User: A histidine sits on a strand of my target, the bacterial PTS fructose transporter subunit IIA, beside a hydrophobic patch edged with lysines and arginines. I have a 66-residue minibinder for that site.

Target: MKIMDFLNKKAVIANLRSTDKEGVIKELVESLVKAAEIKNREEMMKAILAREALGSTGIGQGIGIPHAKSPNVKELVAAFGLSQKGVNFDSLDGEAVYIFFLLIAPEESAGPHLKALARISRMLKDKYFREQLKKSKDEREILRIIQEEDAKEALR

Starting binder: SKEEEMIVRRLLYEVGAYFFGGEEVLKDKRVRDVLDKIAKVFVYTVDEKKLMELFDEYLRLVKELQ

Co-folded model of the target and the binder:
């Protein structure tokens, strides 16, 4: 499974405007609405914020993975966003978050969703790729970097 | 590296447990041990067969605990 199989290229934001948790999640959700991947933004916002209330998905090293399950998606879908300023996301390491992968999965999670998480983990664990993502100026450059990671697994 | 292990572990714990069994399964030591093994194999060893075996074990444990 490739990252581009579940990441809609229209739901990639190179320059998130918000500097707080709710605002960033709203921008990412809106990108999925505009890409026609989800319909009910208010329901989705509520689900993601409910998950965040259980514990921050700012996992450290500038990474945030806001997520929820929804009966209204047939397959895993994702949005991606970068913040140049950094976001106060209550990250586990107390630092700002710059790189966001928002994930929406169907209620029935399966092995393909675990493989997708593994692909995201492979890219984000690599400090070099995190630095390249953070330097990106537009959505095209972000997509190129992500597609480069997708090609690595195909070669191995 | 320990940083890479932490990132993979956090992704698996925060997203994986939520999608596949909720926080209750993380209370089981066998589940935590399998997730720790997955993180280490993923970071230090590029062994797709071993990863698939560990993923299958994780999913089997989650099903048992439900």
């Amino acid at each position: 499974m490739k990252i581009m199989d579940f990441l809609n290229k229209k739901a990639v934001i190179a320059n998130l405007r918000s500097t707080d948790k709710e605002g960033v999640i709203k921008e990412l959700v809106e990108s999925l609405v505009k890409a026609a991947e989800i319909k009910n933004r208010e329901e989705m916002m509520k689900a993601i914020l409910a998950r965040e209330a259980l514990g921050s998905t700012g996992i450290g090293q500038g990474i945030g993975i806001p997520h929820a399950k929804s009966p209204n998606v047939k397959e895993l879908v994702a949005a991606f966003g970068l913040s140049q300023k950094g976001v106060n996301f209550d990250s586990l390491d107390g630092e700002a978050v710059y790189i966001f992968f928002l994930l929406i999965a169907p209620e029935e999670s399966a092995g393909p969703h675990l493989k997708a998480l593994a692909r995201i983990s492979r890219m984000l664990k690599d400090k070099y790729f995190r630095e390249q993502l953070k330097k990106s100026k537009d959505e095209r450059e972000i997509l190129r970097i992500i597609q480069e990671e997708d090609a690595k697994e195909a070669l191995r | 590296s320990k940083e890479e292990e932490m990132i993979v572990r956090r992704l698996l714990y925060e997203v994986g447990a939520y999608f596949f069994g909720g926080e209750e399964v993380l209370k089981d030591k066998r589940v935590r041990d399998v997730l720790d093994k997955i993180a280490k194999v993923f970071v230090y060893t590029v062994d797709e067969k071993k990863l698939m075996e560990l993923f299958d074990e994780y999913l089997r444990l989650v099903k048992e605990l439900q």

Model: The structures and binding effects are all computed, not measured, and may be mistaken. In the model, the binder's first helix lies across that histidine, target H67, and target I59, I65 and L117. Its third and fourth helices meet the target's helical stretch from L114 to K125. The starting binder is our first running best.

User: How would L11→F in the binder change the interaction with the target?

Model: It is predicted to make little difference, so leucine stays. On the first helix, L11 rests against target I59, I65, L117 and S121. Phenylalanine keeps those neighbours and reaches target I120, with no evident benefit from the extra bulk.

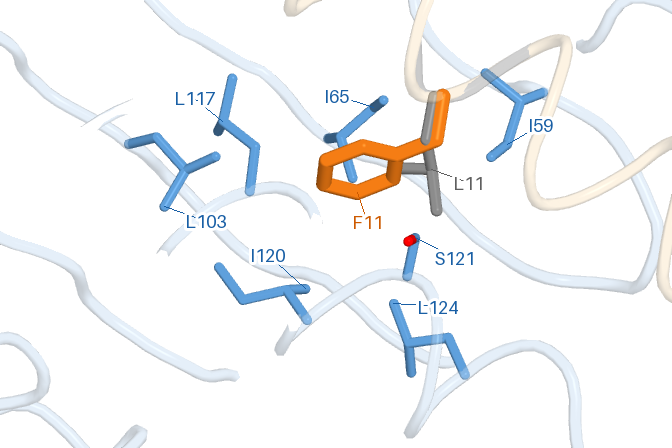
L11→F, with the old side chain gray, the new one orange and target residues including I59, I65 and I120 blue. Each close-up shows one of several predicted models, with close polar atoms joined by dashes; the discussion ignores those that don't recur across predictions.

User: True or false: the G16→V mutant would outperform the running best.

Model: False, it is predicted to underperform, and glycine stays. G16, on the first helix, only grazes target L117, and the mutant has no reliable bound arrangement. There may be too little room for a branched side chain.

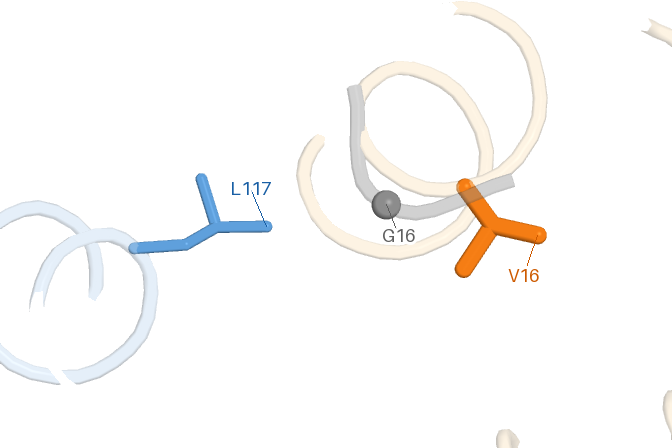
G16→V laid onto the earlier design's pose, beside target L117.

User: My colleague thinks the E23→M mutant binds more poorly than the running best. Is that true?

Model: No, predicted binding is comparable, and the change is set aside. E23, on the second helix, brushes target L54, while methionine finds no lasting partner. Binder L11 also loses touch with target I65.

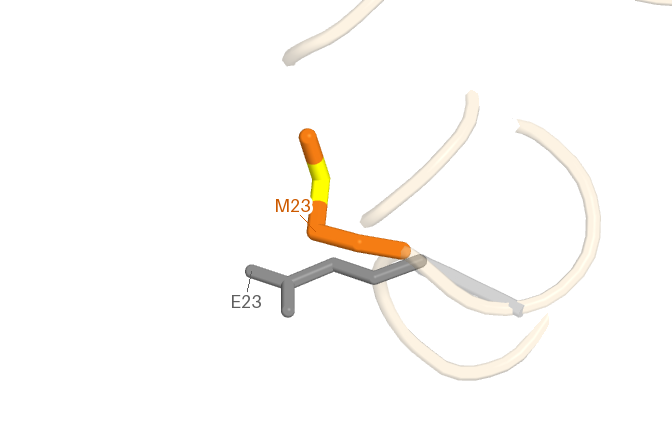
E23→M, with the old binder laid onto the new pose and no target residue near enough to draw.

User: How would E4→D together with L12→D affect the interaction?

Model: They are predicted to weaken it, so neither is kept. On the first helix, E4 forms a salt bridge with target K125, and L12 skims target L114 and L117. The mutant cannot be placed with confidence. A charge near those leucines could be costly, and aspartate is a poor helix former, but neither change is isolated.

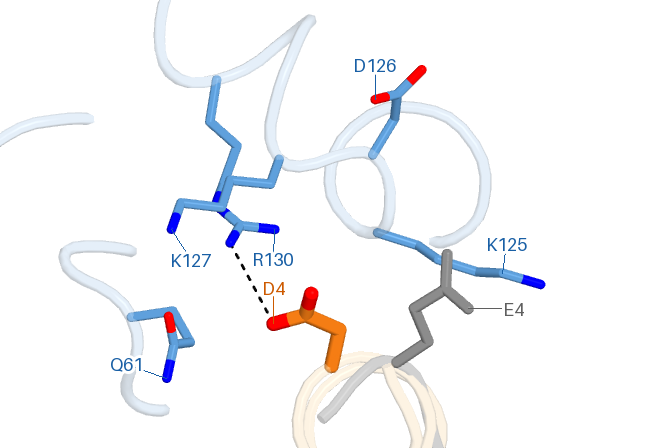
E4→D near target Q61, K125 and R130.

User: True or false: the Y18→D mutant would beat the running best.

Model: False, the two are predicted to tie, and tyrosine stays. Its ring, on the first helix, lies against target R51, H67 and A68. Aspartate gives up A68 but forms a salt bridge with R51 and a hydrogen bond to H67, which may offset the missing ring.

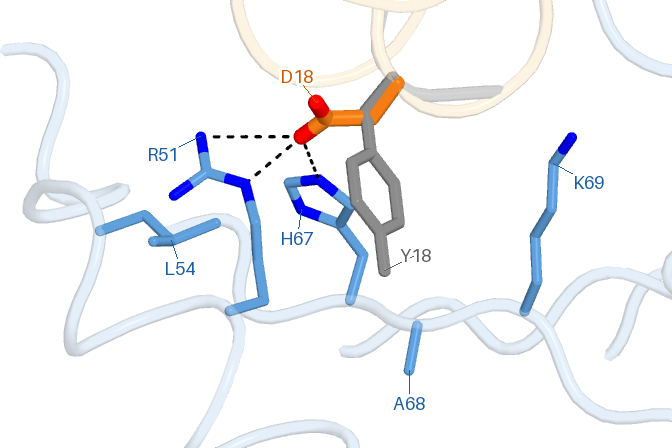
Y18→D with target R51, H67 and A68.

User: Is my colleague correct to expect poorer binding from F19→A?

Model: Yes, predicted binding is weaker, so F19 stays. This first-helix residue presses against target H67, K69 and A105, with a backbone hydrogen bond to K69. With alanine, no dependable binding position emerges, suggesting that a methyl group cannot fill the ring's space.

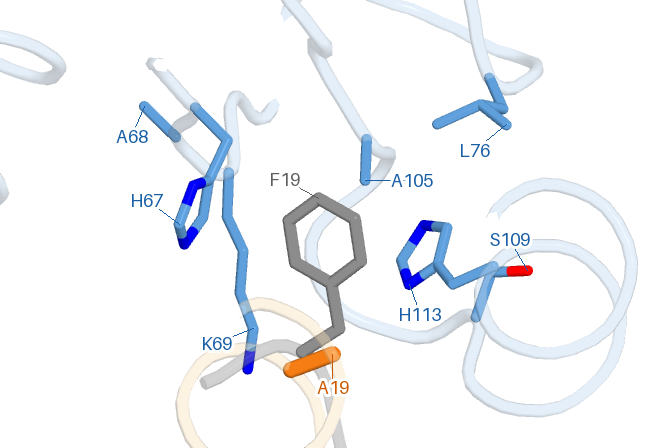
F19→A among target H67, K69 and A105.

User: What would F42→I do to the interaction?

Model: It is predicted to strengthen it greatly, making this mutant the running best. On the third helix, F42 meets target A118, S121, R122 and K125. Isoleucine keeps all but K125, which binder V43 now reaches, and binder L12 settles against target L117. The smaller side chain may let the neighbouring helices sit more snugly.

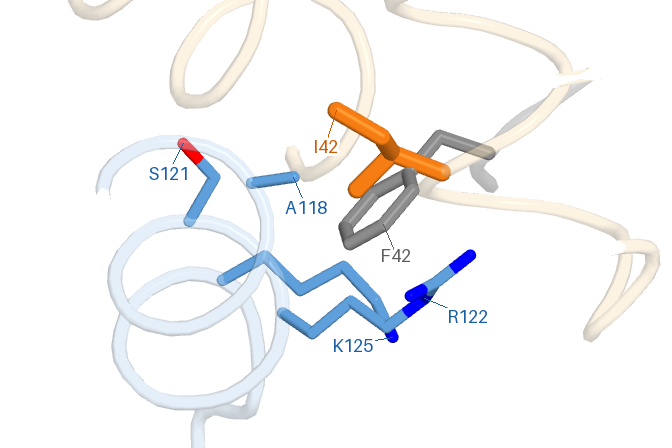
F42→I against target A118, S121, R122 and K125.

User: True or false: adding E14→T would outperform this running best.

Model: False, a tie is predicted, and E14 stays. This first-helix glutamate makes backbone hydrogen bonds with target R51 and H67, plus a salt bridge to R51. Threonine loses the bridge, keeps the backbone bonds and touches target T57 and I59, so the charge appears dispensable.

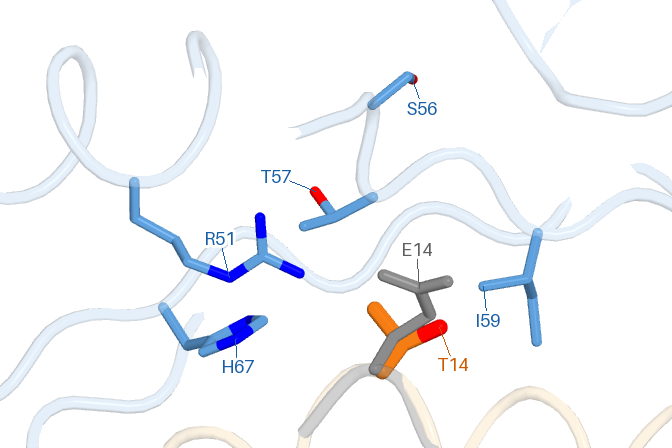
E14→T with target R51, T57, I59 and H67.

User: My colleague suspects that E14→Q with F20→Y binds more poorly. What is your opinion?

Model: Computed binding is comparable, and neither is kept. Glutamine preserves the backbone bonds and replaces the salt bridge to target R51 with a hydrogen bond. F20, late in the first helix, contacts target S109, A110, H113 and L114. Tyrosine drops S109 but hydrogen bonds to the backbone of A110, so both changes retain much of the old fit.

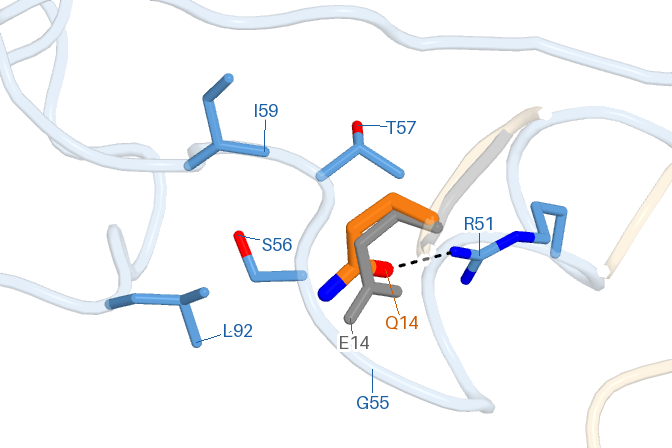
E14→Q near target R51, I59 and L92.

User: How would L11→G with F20→Y change the interaction?

Model: They are predicted to weaken it greatly, and both are dropped. Where leucine nestles against target I59, I65 and S121, glycine scarcely reaches I59 and L117. Tyrosine keeps the old ring's neighbours and adds hydrogen bonds. Since F20→Y also appears in the previous tie, glycine is the likelier cause, perhaps by leaving a cavity and loosening the helix.

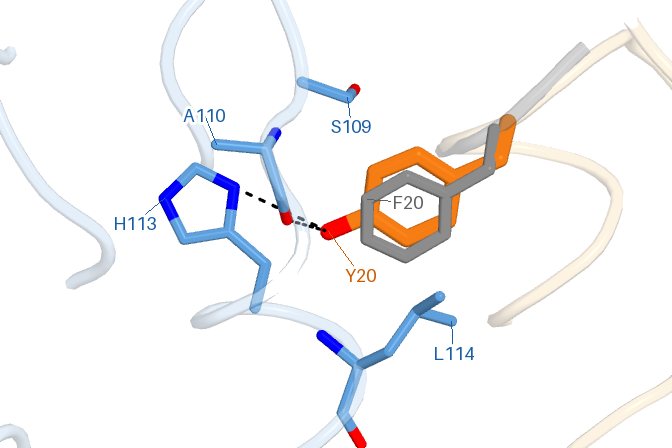
F20→Y with target S109, A110, H113 and L114.

User: True or false: a mutant with E4→A and L12→A would outperform the running best.

Model: False, they are expected to tie, so the running best stands. Binder A4 still touches target K125, without the salt bridge, and A12 lets go of target L117. Binder F19 loses its backbone bond to target K69. This tolerance suggests that the earlier aspartate pair suffers more from what it introduces than from what it removes, though that mutant also lacks I42.

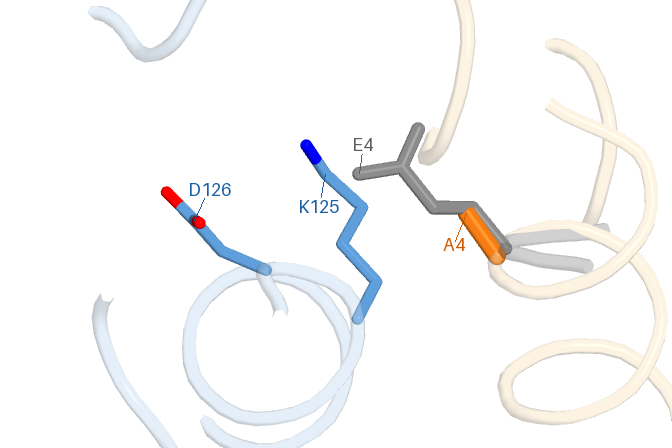
E4→A beside target K125 and D126.

User: Does L11→I with E23→L bind more poorly, as my colleague thinks?

Model: No, it is predicted to bind more strongly, and both changes join the running best. I11 keeps leucine's contacts with target I59, I65 and S121 and adds L117. L23 leans on target L54, where glutamate has no stable contact. Meanwhile, binder L12 parts from target L117, and binder Y18 from target A68. Better hydrophobic fit is plausible, but the credit cannot be divided.

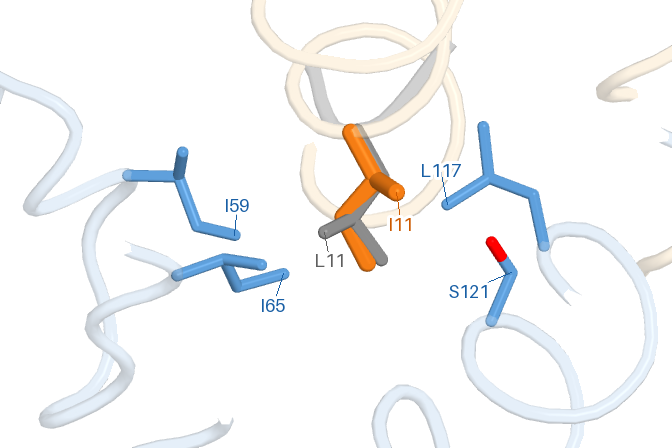
L11→I among target I59, I65, L117 and S121.

User: How would I38→M alter the interaction?

Model: It is predicted to strengthen it, and the change is carried forward. On the third helix, I38 makes no consistent contact, whereas the longer, flexible methionine reaches target L114. Binder E48 gains a salt bridge to target K115 and binder M52 meets target G111, while binder F55 leaves target A118 and binder L59 leaves target L114. The benefit may come partly from this wider rearrangement.

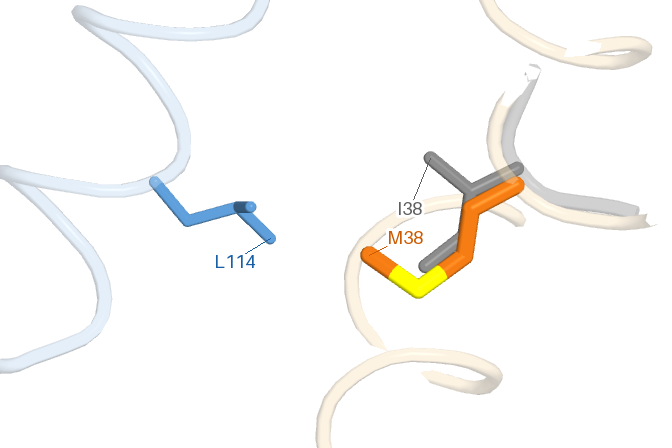
I38→M beside target L114.

User: True or false: the F20→N mutant would outdo the running best.

Model: False, it is predicted to underperform, so F20 stays. The ring covers target S109, H113 and L114, while asparagine only brushes A110 and H113. Binder Y18, I42 and E48 also lose packing against target K69, R122 and K115, respectively. A small polar side chain seems unable to replace an aromatic surface here.

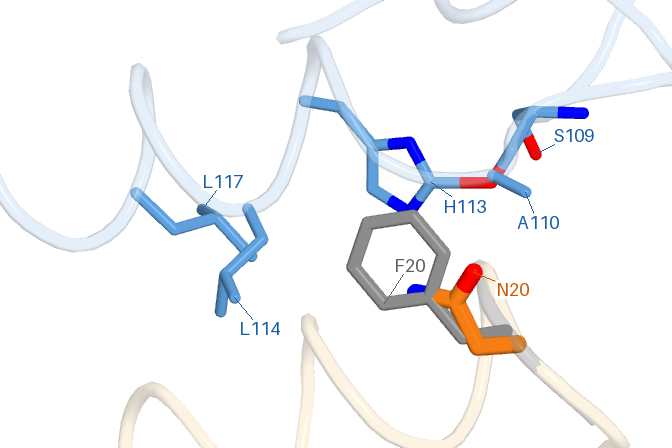
F20→N with target S109, A110, H113 and L114.

User: My colleague expects E14→Y to bind more poorly. Do you agree?

Model: No, modelled binding is comparable, and glutamate stays. Tyrosine keeps the backbone bonds and the contact with target I59, trading the salt bridge to target R51 for packing against target L92. Binder I42 slips away from target R122. Again, the backbone may matter more than the side chain.

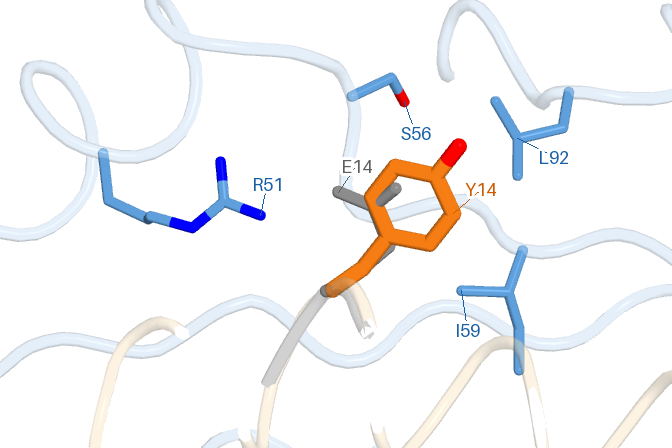
E14→Y near target R51, I59 and L92.

User: How would V15→T change the interaction?

Model: By the prediction, it likely wouldn't, so valine stays. V15, on the first helix, touches target I65, H67 and L117. Threonine has a similar shape, and its new hydrogen bond to H67 may compensate for losing I65.

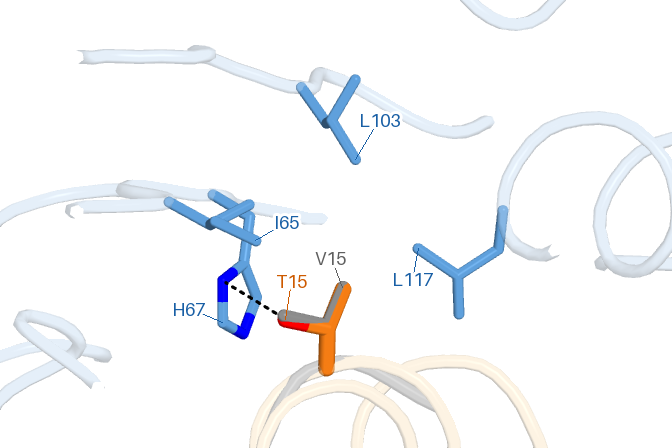
V15→T with target I65, H67 and L117.

User: Which design is best overall?

Model: The mutant carrying L11→I, E23→L, I38→M and F42→I. It is predicted to bind far better than the start, with a confidently modelled interface.

Its sequence: SKEEEMIVRRILYEVGAYFFGGLEVLKDKRVRDVLDKMAKVIVYTVDEKKLMELFDEYLRLVKELQ

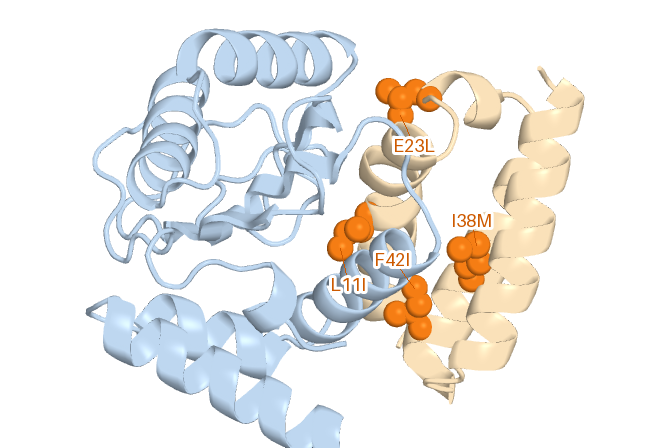
The final complex, with the target pale blue, the binder pale orange and side chains that differ from the start as orange spheres.

User: What does this target want from a binder?

Model: The predictions favor a well-fitted hydrophobic face. On the binder's first helix, that means a substantial nonpolar side chain at 11 against target I59, I65 and L117, phenylalanine at 19 by target H67 and K69, and an aromatic ring at 20 over target H113 and L114. On the third helix, they favor isoleucine over phenylalanine at 42, facing target A118 and R122, and methionine at 38, reaching target L114. Leucine at 23, by target L54, is supported only together with isoleucine at 11.

Binder positions 14, 15 and 18 tolerate the alternatives discussed, all of which stay in touch with target H67, and the salt bridges from 4 and 14 appear optional. The predictions argue against valine in place of glycine at 16, small replacements for the rings at 19 or 20, paired aspartates at 4 and 12, and probably glycine at 11.